# Weighing side chains in a nanobody against a transposase domain

The target is the transposase putative helix-turn-helix domain-containing protein from Bacillales.

Target sequence: MKRAYLIEIKPTTEQISKIRQTIGVCRYIYNLYISKNKEVYESEGKFLSGYDFSKWLNNIHTKECDQWIKEVSSKAVKQAIMNGDKAFKRFFKGLSKFPRYKKRRSNM

Starting nanobody, numbered sequentially rather than by an antibody scheme: QLQLVESGGGLVQAGGSLRLSCTASGSTDRMGWFRQGPGKEREFVAVITVSDGFTYYVDSVKGRFTISRDNAKNTLYLQMNSLKSEDTAVYYCAADDTRDDEELYWGKGTRVTVSS

A model of the two together, with the target as the first chain:
Amino acid sequence: MKRAYLIEIKPTTEQISKIRQTIGVCRYIYNLYISKNKEVYESEGKFLSGYDFSKWLNNIHTKECDQWIKEVSSKAVKQAIMNGDKAFKRFFKGLSKFPRYKKRRSNM
Amino acid sequence: QLQLVESGGGLVQAGGSLRLSCTASGSTDRMGWFRQGPGKEREFVAVITVSDGFTYYVDSVKGRFTISRDNAKNTLYLQMNSLKSEDTAVYYCAADDTRDDEELYWGKGTRVTVSS
Repeated sequence: MKRAYLIEIKPTTEQISKIRQTIGVCRYIYNLYISKNKEVYESEGKFLSGYDFSKWLNNIHTKECDQWIKEVSSKAVKQAIMNGDKAFKRFFKGLSKFPRYKKRRSNM
Repeated sequence: QLQLVESGGGLVQAGGSLRLSCTASGSTDRMGWFRQGPGKEREFVAVITVSDGFTYYVDSVKGRFTISRDNAKNTLYLQMNSLKSEDTAVYYCAADDTRDDEELYWGKGTRVTVSS
């Protein structure tokens, strides 16, 4: 029989489910895209488009870690990726700063 | 408030080389180069992150241009090799900092003319 008393500590499992909420997911995915883009550019000399990042996220990354991403809205994930792609394009046009990691807001 | 002063522009023959410099008056997060050719919109050339030296280049200059920084002198460089006529432009130094806004700081520009 499984350990029923550990199930009562479900806050860890439920905390993971709550982390999947749109605001936290969007920030996490956006920051991951920036980080992965730097990594790929340093190793391969290539800018990683939102489309290429999406393929890596779905086909490679979530098979090895962050598997919980598969359980969140695909529309929210796609929007976060598109926001990162837009930020890079604005920078390349001189319209904004180079993309930076998003911080968690203190009043949330 | 942040002041950027470029130098090193000039007239050079195709295939030649030129080095641009940009000195910043204060603390920066990222520094880079943009350029504007005659009748064209401003375009990105290269950027370097001050803290870790990460660099990024537009495809058309990869392998020909090298961005670098001398931390002791607070000076940004762009080494331009194998210059082509399409590299003719006013080159602008740009920088940002860690403030929570979208502002880029710009130099006045330095003119590069590549002749055949």

Every structure and binding outcome here comes from computational prediction, not from measurement.

## Round 1: Phe54 to Arg

Problem: Is a binder with Phe54 changed to Arg worth synthesizing if we want tighter binding?

Solution: No, it is predicted to bind far worse. In the starting design, our template for now, Phe54 rests against target Lys38, Tyr41 and Glu42 on a helix. The arginine variant has no reliable modelled placement, so we can only infer that a flexible, charged chain replaces the ring poorly, especially beside the positive Lys38.

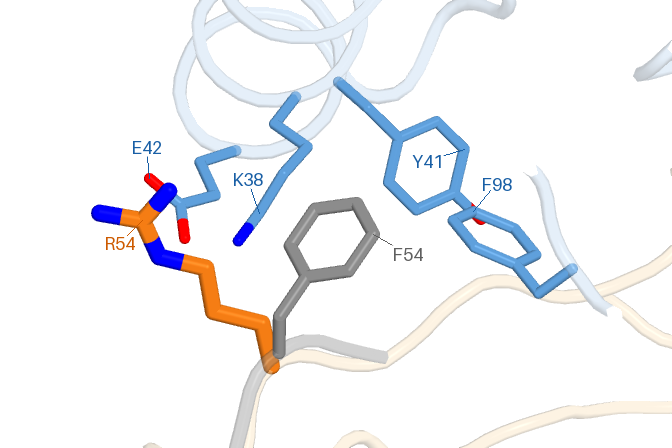
Phe54 to Arg, overlaid on the template's pose, with the old side chain gray, the new one orange and target Lys38, Tyr41, Glu42 and Phe98 blue. The close-ups each come from a single predicted structure, whose polar contacts are dashed; a bond that most other predictions lack is treated as absent in the text.

## Round 2: Asp101 to Gly

Problem: What is the consequence for binding of changing binder Asp101 to Gly?

Solution: Predicted binding is reduced, and the template stays. Asp101 forms a salt bridge with Lys97 in a target loop. Glycine has no side chain to offer that lysine and may also loosen the binder's loop, though the variant's position is too uncertain to check.

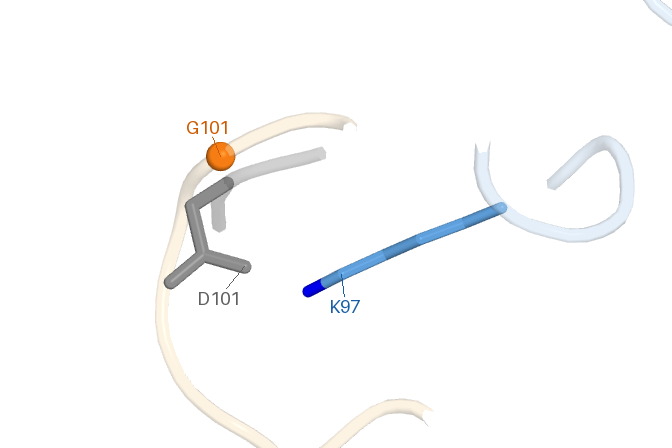
Binder Asp101 to Gly, beside target Lys97.

## Round 3: Leu104 to Phe

Problem: Would a binder with Leu104 changed to Phe be preferred over the template?

Solution: No, the template is expected to bind far better. Leu104 lies against target Gly94 and Ser96, and with phenylalanine no dependable complex emerges. A larger, rigid ring may not fit so close to the target's loop.

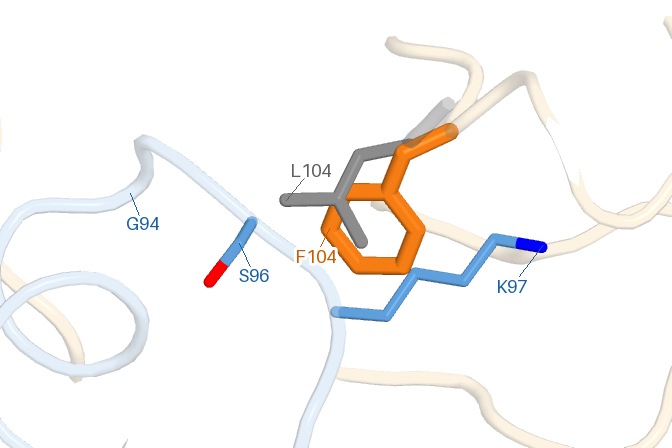
Binder Leu104 to Phe, with target Gly94, Ser96 and Lys97.

## Round 4: Asp101 to Asn

Problem: Consider binder Asp101 to Asn. Does it raise, lower or preserve binding?

Solution: It lowers predicted binding. Asn101 hydrogen-bonds to target Lys97 through its backbone, but the salt bridge is gone. Since asparagine has nearly the shape of aspartate, the missing charge is the likely cost.

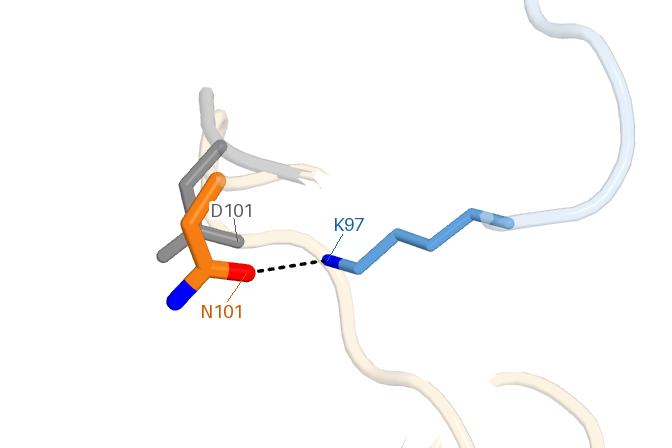
Binder Asp101 to Asn, beside target Lys97.

## Round 5: Phe54 to Asp

Problem: If tighter binding is the goal, should we make the binder with Phe54 changed to Asp?

Solution: No, it is predicted to bind worse. Where the ring covers target Lys38, Tyr41 and Glu42, the short aspartate only grazes Lys38. Elsewhere, binder Glu102 gains contact with target Ser96 and a hydrogen bond to the backbone of Lys97, but these apparently cannot repay the lost packing.

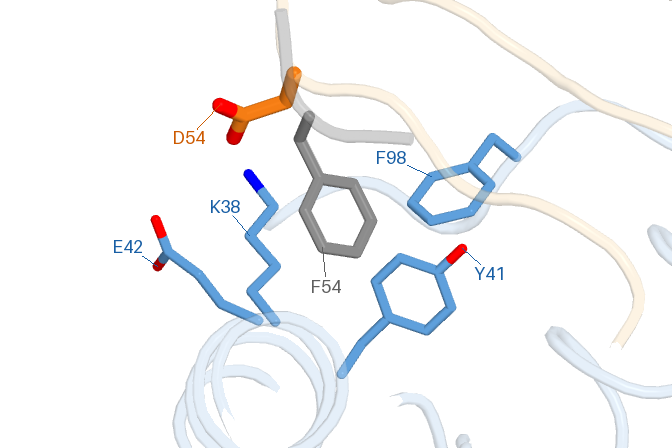
Binder Phe54 to Asp, with target Lys38, Tyr41, Glu42 and Phe98.

## Round 6: Asp96 to Tyr

Problem: How would you sum up the effect of changing binder Asp96 to Tyr?

Solution: Computed binding is greatly reduced. Asp96 sits against target Lys97, and the tyrosine variant cannot be placed with any certainty. Added bulk or the loss of negative charge near the lysine could be responsible, and this change does not separate them.

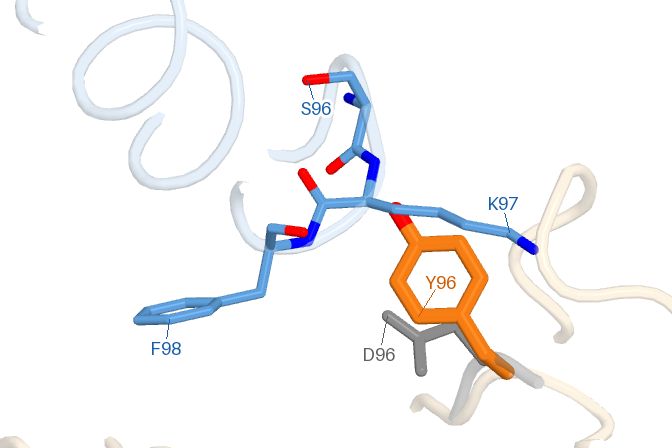
Binder Asp96 to Tyr, overlaid on the template's pose, with target Ser96, Lys97 and Phe98.

## Round 7: Glu102 to Lys

Problem: Would you choose the binder with Glu102 changed to Lys over the template?

Solution: No, the template is predicted to bind better. Glu102 only brushes target Ser96 and Lys97, and the variant gives no trustworthy structure, so contacts explain little. Charges act at a distance, however, and the new lysine may repel the target's Lys97.

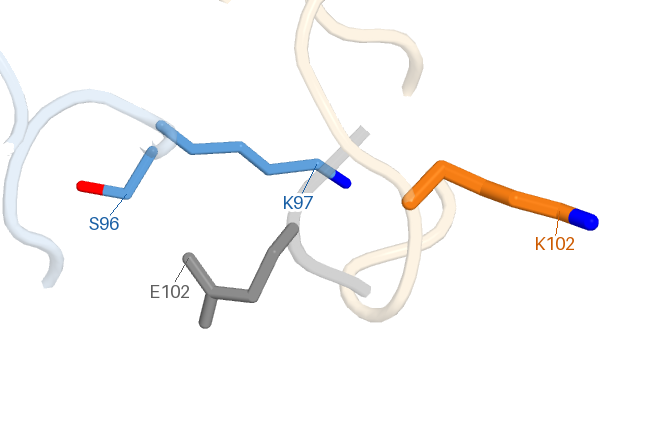
Binder Glu102 to Lys, near target Ser96 and Lys97.

## Round 8: Asp101 to Glu

Problem: Take binder Asp101 to Glu. Does binding rise, fall or hold?

Solution: It falls in the prediction. Glutamate keeps the charge that Asp101 presents to target Lys97, yet the variant finds no convincing placement. Taken with the glycine and asparagine results, this suggests that the site needs a negative charge held at aspartate's shorter reach.

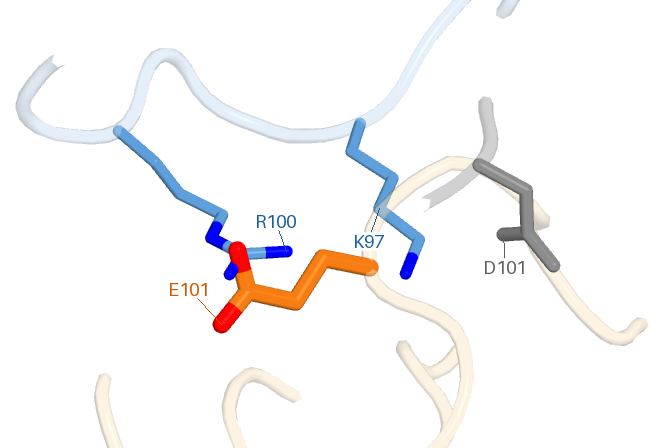
Binder Asp101 to Glu, overlaid on the template's pose, with target Lys97 and Arg100.

## Round 9: Phe54 to Leu

Problem: Is binder Phe54 to Leu worth making for a tighter grip on the target?

Solution: No, it is expected to bind worse. Leucine still meets target Lys38 and Glu42 but loses Tyr41, while binder Asp101 adds a hydrogen bond from its backbone to target Lys97. Being hydrophobic seems insufficient at position 54, where a ring can also reach the target's tyrosine.

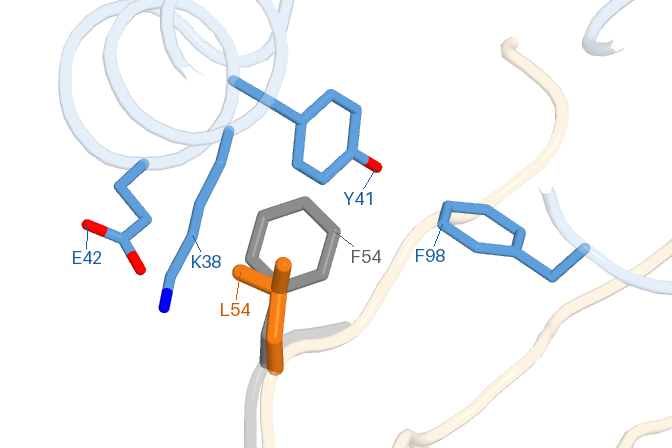
Binder Phe54 to Leu, with target Lys38, Tyr41, Glu42 and Phe98.

## Round 10: Arg99 to Ala

Problem: What does changing binder Arg99 to Ala mean for binding?

Solution: Predicted binding is enhanced, and this variant becomes the template. Position 99 hydrogen-bonds to target Lys97 through its backbone, so alanine keeps that bond, and binder Glu102 now settles against target Ser96. The gain plausibly comes from removing a positive charge near a target loop that carries Lys97 and Arg100.

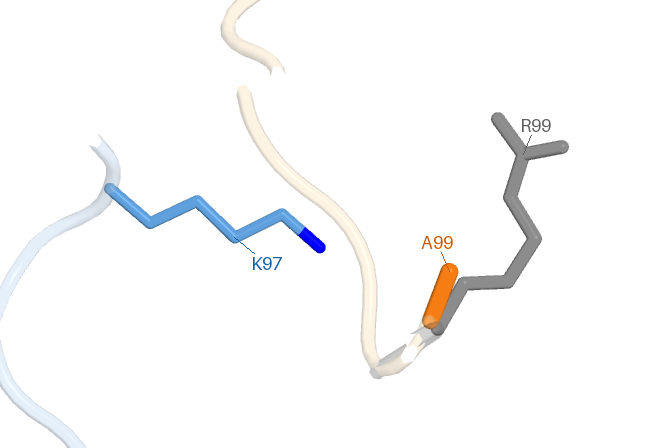
Binder Arg99 to Ala, beside target Lys97.

## Round 11: Asp97 to Gly

Problem: Would a binder with Asp97 changed to Gly engage the target better than the new template?

Solution: No, the template is modelled to bind far better. Binder Asp97 holds target Lys97 with both a salt bridge and a hydrogen bond from its backbone. The glycine variant yields no credible arrangement, perhaps because it both removes the charge and frees that backbone to move.

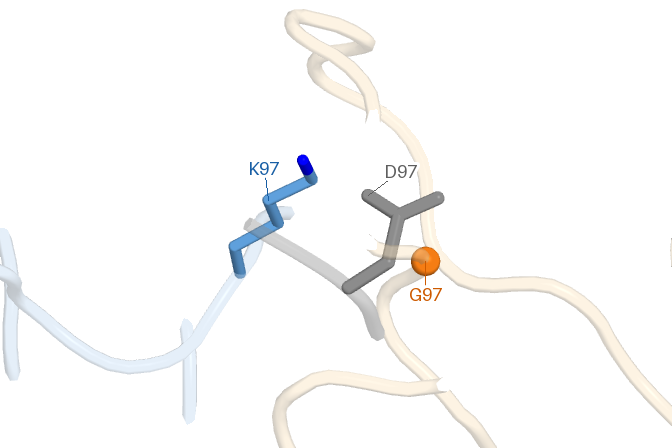
Binder Asp97 to Gly, beside target Lys97.

## Round 12: Tyr56 to Met

Problem: Consider binder Tyr56 to Met. Does it strengthen, weaken or preserve binding?

Solution: It strengthens predicted binding, so Met56 joins Ala99 in the template. Tyr56 contacts target Tyr41 and Phe47, whereas methionine keeps Tyr41 and trades Phe47 for Phe92. A flexible hydrophobic chain may fit better among these rings. The gain comes despite the loss of a hydrogen bond from binder Arg42 to the backbone of target Gly94.

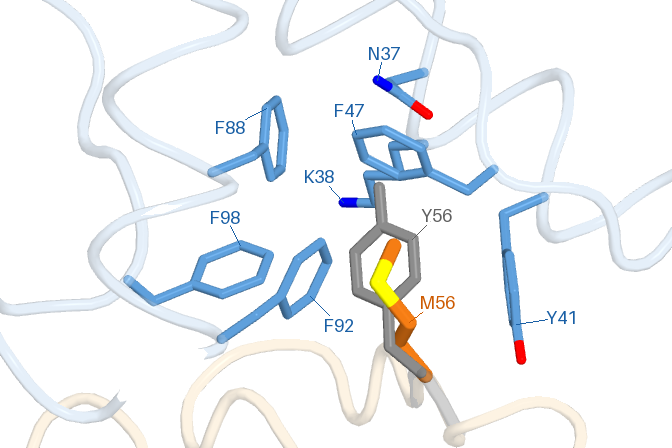
Binder Tyr56 to Met, among target residues including Tyr41, Phe47, Phe88, Phe92 and Phe98.

## Round 13: Asp100 to Trp

Problem: Does binder Asp100 to Trp deserve synthesis if we want higher affinity?

Solution: No, it is predicted to bind worse. Aspartate makes only glancing contact with target Arg100, and tryptophan merely skims Arg100 and Lys103. Meanwhile, binder Glu102 loses a hydrogen bond to the backbone of target Lys97. The large ring seems to disturb its own loop without finding a surface to cover.

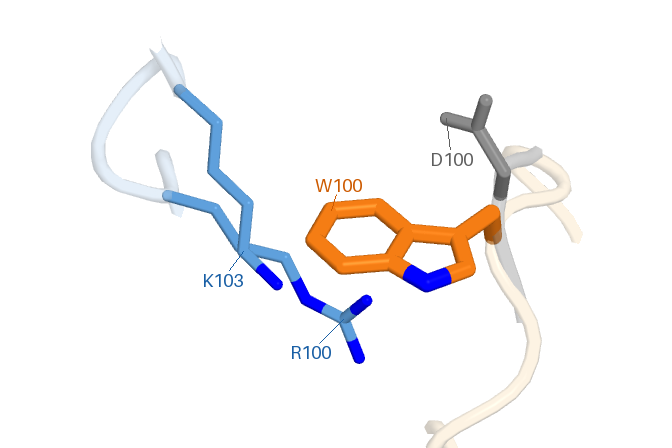
Binder Asp100 to Trp, near target Arg100 and Lys103.

## Round 14: Arg30 to Asn

Problem: In brief, what happens to binding when binder Arg30 changes to Asn?

Solution: Computed binding improves, and the template takes on Asn30. Arg30 leans on target Phe98 but brings its positive charge close to target Arg100. Asparagine keeps the Phe98 contact and probably relieves that repulsion. Binder Thr49 and Phe54 also close in on Phe98, although the backbones of binder Phe44 and target Phe92 lose their hydrogen bond.

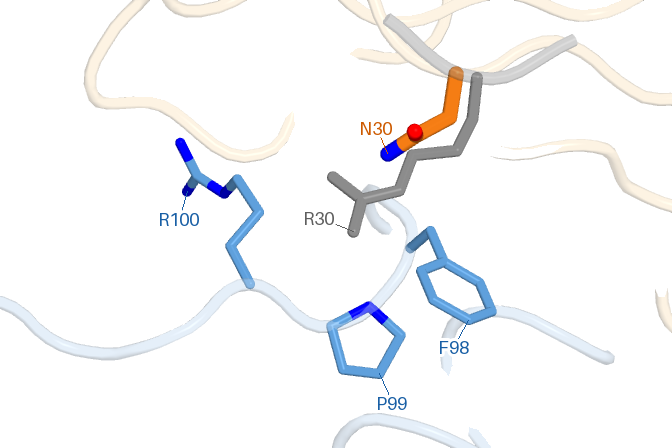
Binder Arg30 to Asn, with target Phe98, Pro99 and Arg100.

## Round 15: Val47 to Trp

Problem: Should we prefer a binder with Val47 changed to Trp over the template?

Solution: No, the template is expected to bind better. Tryptophan meets the same target residues as valine, Phe91 and Phe98. Binder Met56 gains contact with Phe98, but binder Asn30 loses it, and binder Phe34 parts from Phe91. The extra bulk appears to displace neighbours that already fit.

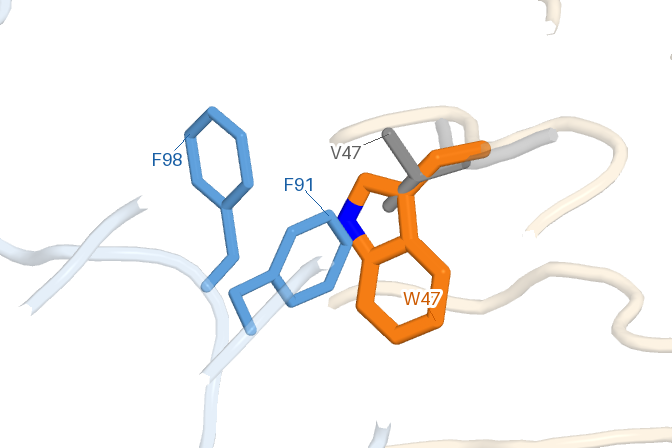
Binder Val47 to Trp, with target Phe91 and Phe98.

## Round 16: Leu104 to Gln

Problem: Take binder Leu104 to Gln. Does it raise, lower or preserve binding?

Solution: It roughly preserves predicted binding, and the template keeps leucine. Leu104 now touches target Gly94, Ser96 and Lys97, and glutamine retains all but Gly94. Given the phenylalanine result, size and shape seem to matter more here than hydrophobicity.

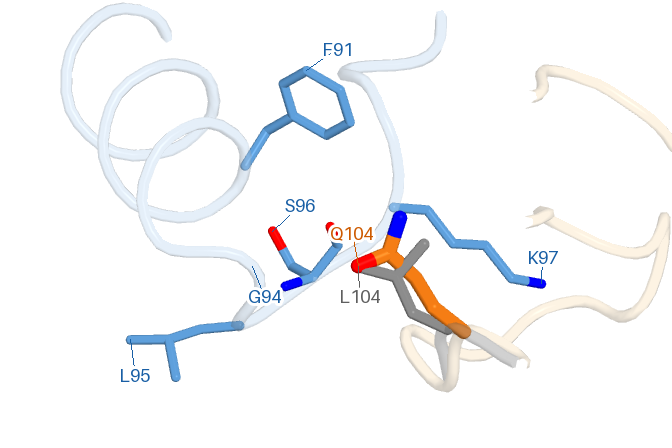
Binder Leu104 to Gln, with target Phe91, Gly94, Leu95, Ser96 and Lys97.

## Round 17: Phe54 to Ile

Problem: Is binder Phe54 to Ile worth synthesizing for tighter binding?

Solution: No, it is predicted to bind worse. Isoleucine keeps target Lys38 and Glu42 but gives up Tyr41 and Phe98, while binder Met56 shifts from target Phe92 to Phe98. As with leucine, a branched aliphatic chain apparently cannot span the surface that the ring covers.

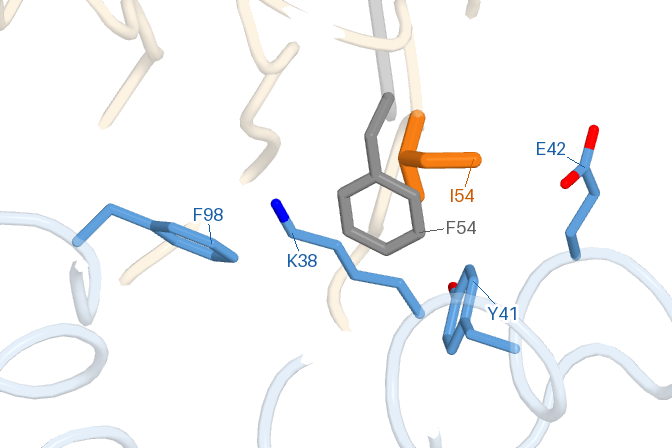
Binder Phe54 to Ile, with target Lys38, Tyr41, Glu42 and Phe98.

## What this target wants from a binder

The best design in the series combines Arg30 to Asn, Tyr56 to Met and Arg99 to Ala. It is predicted to bind far better than the start, and its interface is modelled with confidence.

Final sequence: QLQLVESGGGLVQAGGSLRLSCTASGSTDNMGWFRQGPGKEREFVAVITVSDGFTMYVDSVKGRFTISRDNAKNTLYLQMNSLKSEDTAVYYCAADDTADDEELYWGKGTRVTVSS

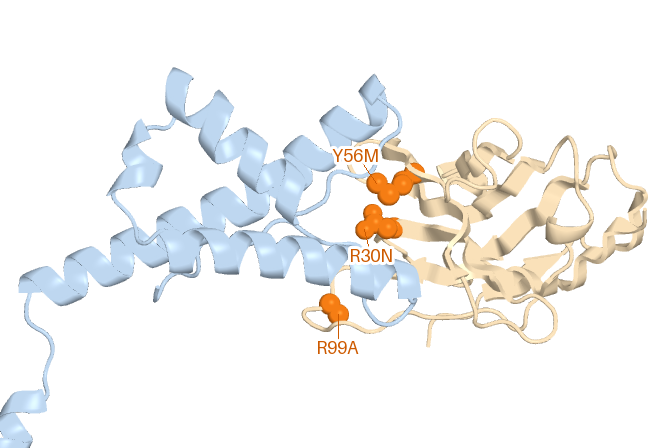
The whole final complex, with the target pale blue, the binder pale orange and the side chains that differ from the start as orange spheres.

Against the target's aromatic surface of Tyr41, Phe91, Phe92 and Phe98, the predictions favor closely fitted hydrophobic side chains, supplied by binder Phe34, Phe44, Val47, Phe54 and Met56. They prefer the phenyl ring at 54 to every charged or aliphatic replacement tried, flexible methionine to tyrosine at 56, and compact valine to tryptophan at 47. Nearby, binder Asp52 pairs with target Lys38, and binder Tyr57 and Lys62 engage target Tyr41, though no round tests these positions.

Around target Lys97, the predictions favor an acidic binder loop. Binder Asp97 and Asp101 supply the salt bridges, with Asp96 and Glu102 alongside, and at 101 even glutamate falls short. Small, neutral Ala99 is enough where the backbone makes the contact, and neutral Asn30 suits the approach to target Arg100. Binder position 104 accepts a medium-sized leucine or glutamine.

The predictions disfavor positive charge at binder positions 30, 54, 99 and 102, large rings at 47, 96, 100 and 104, and glycine in place of the aspartates that hold target Lys97.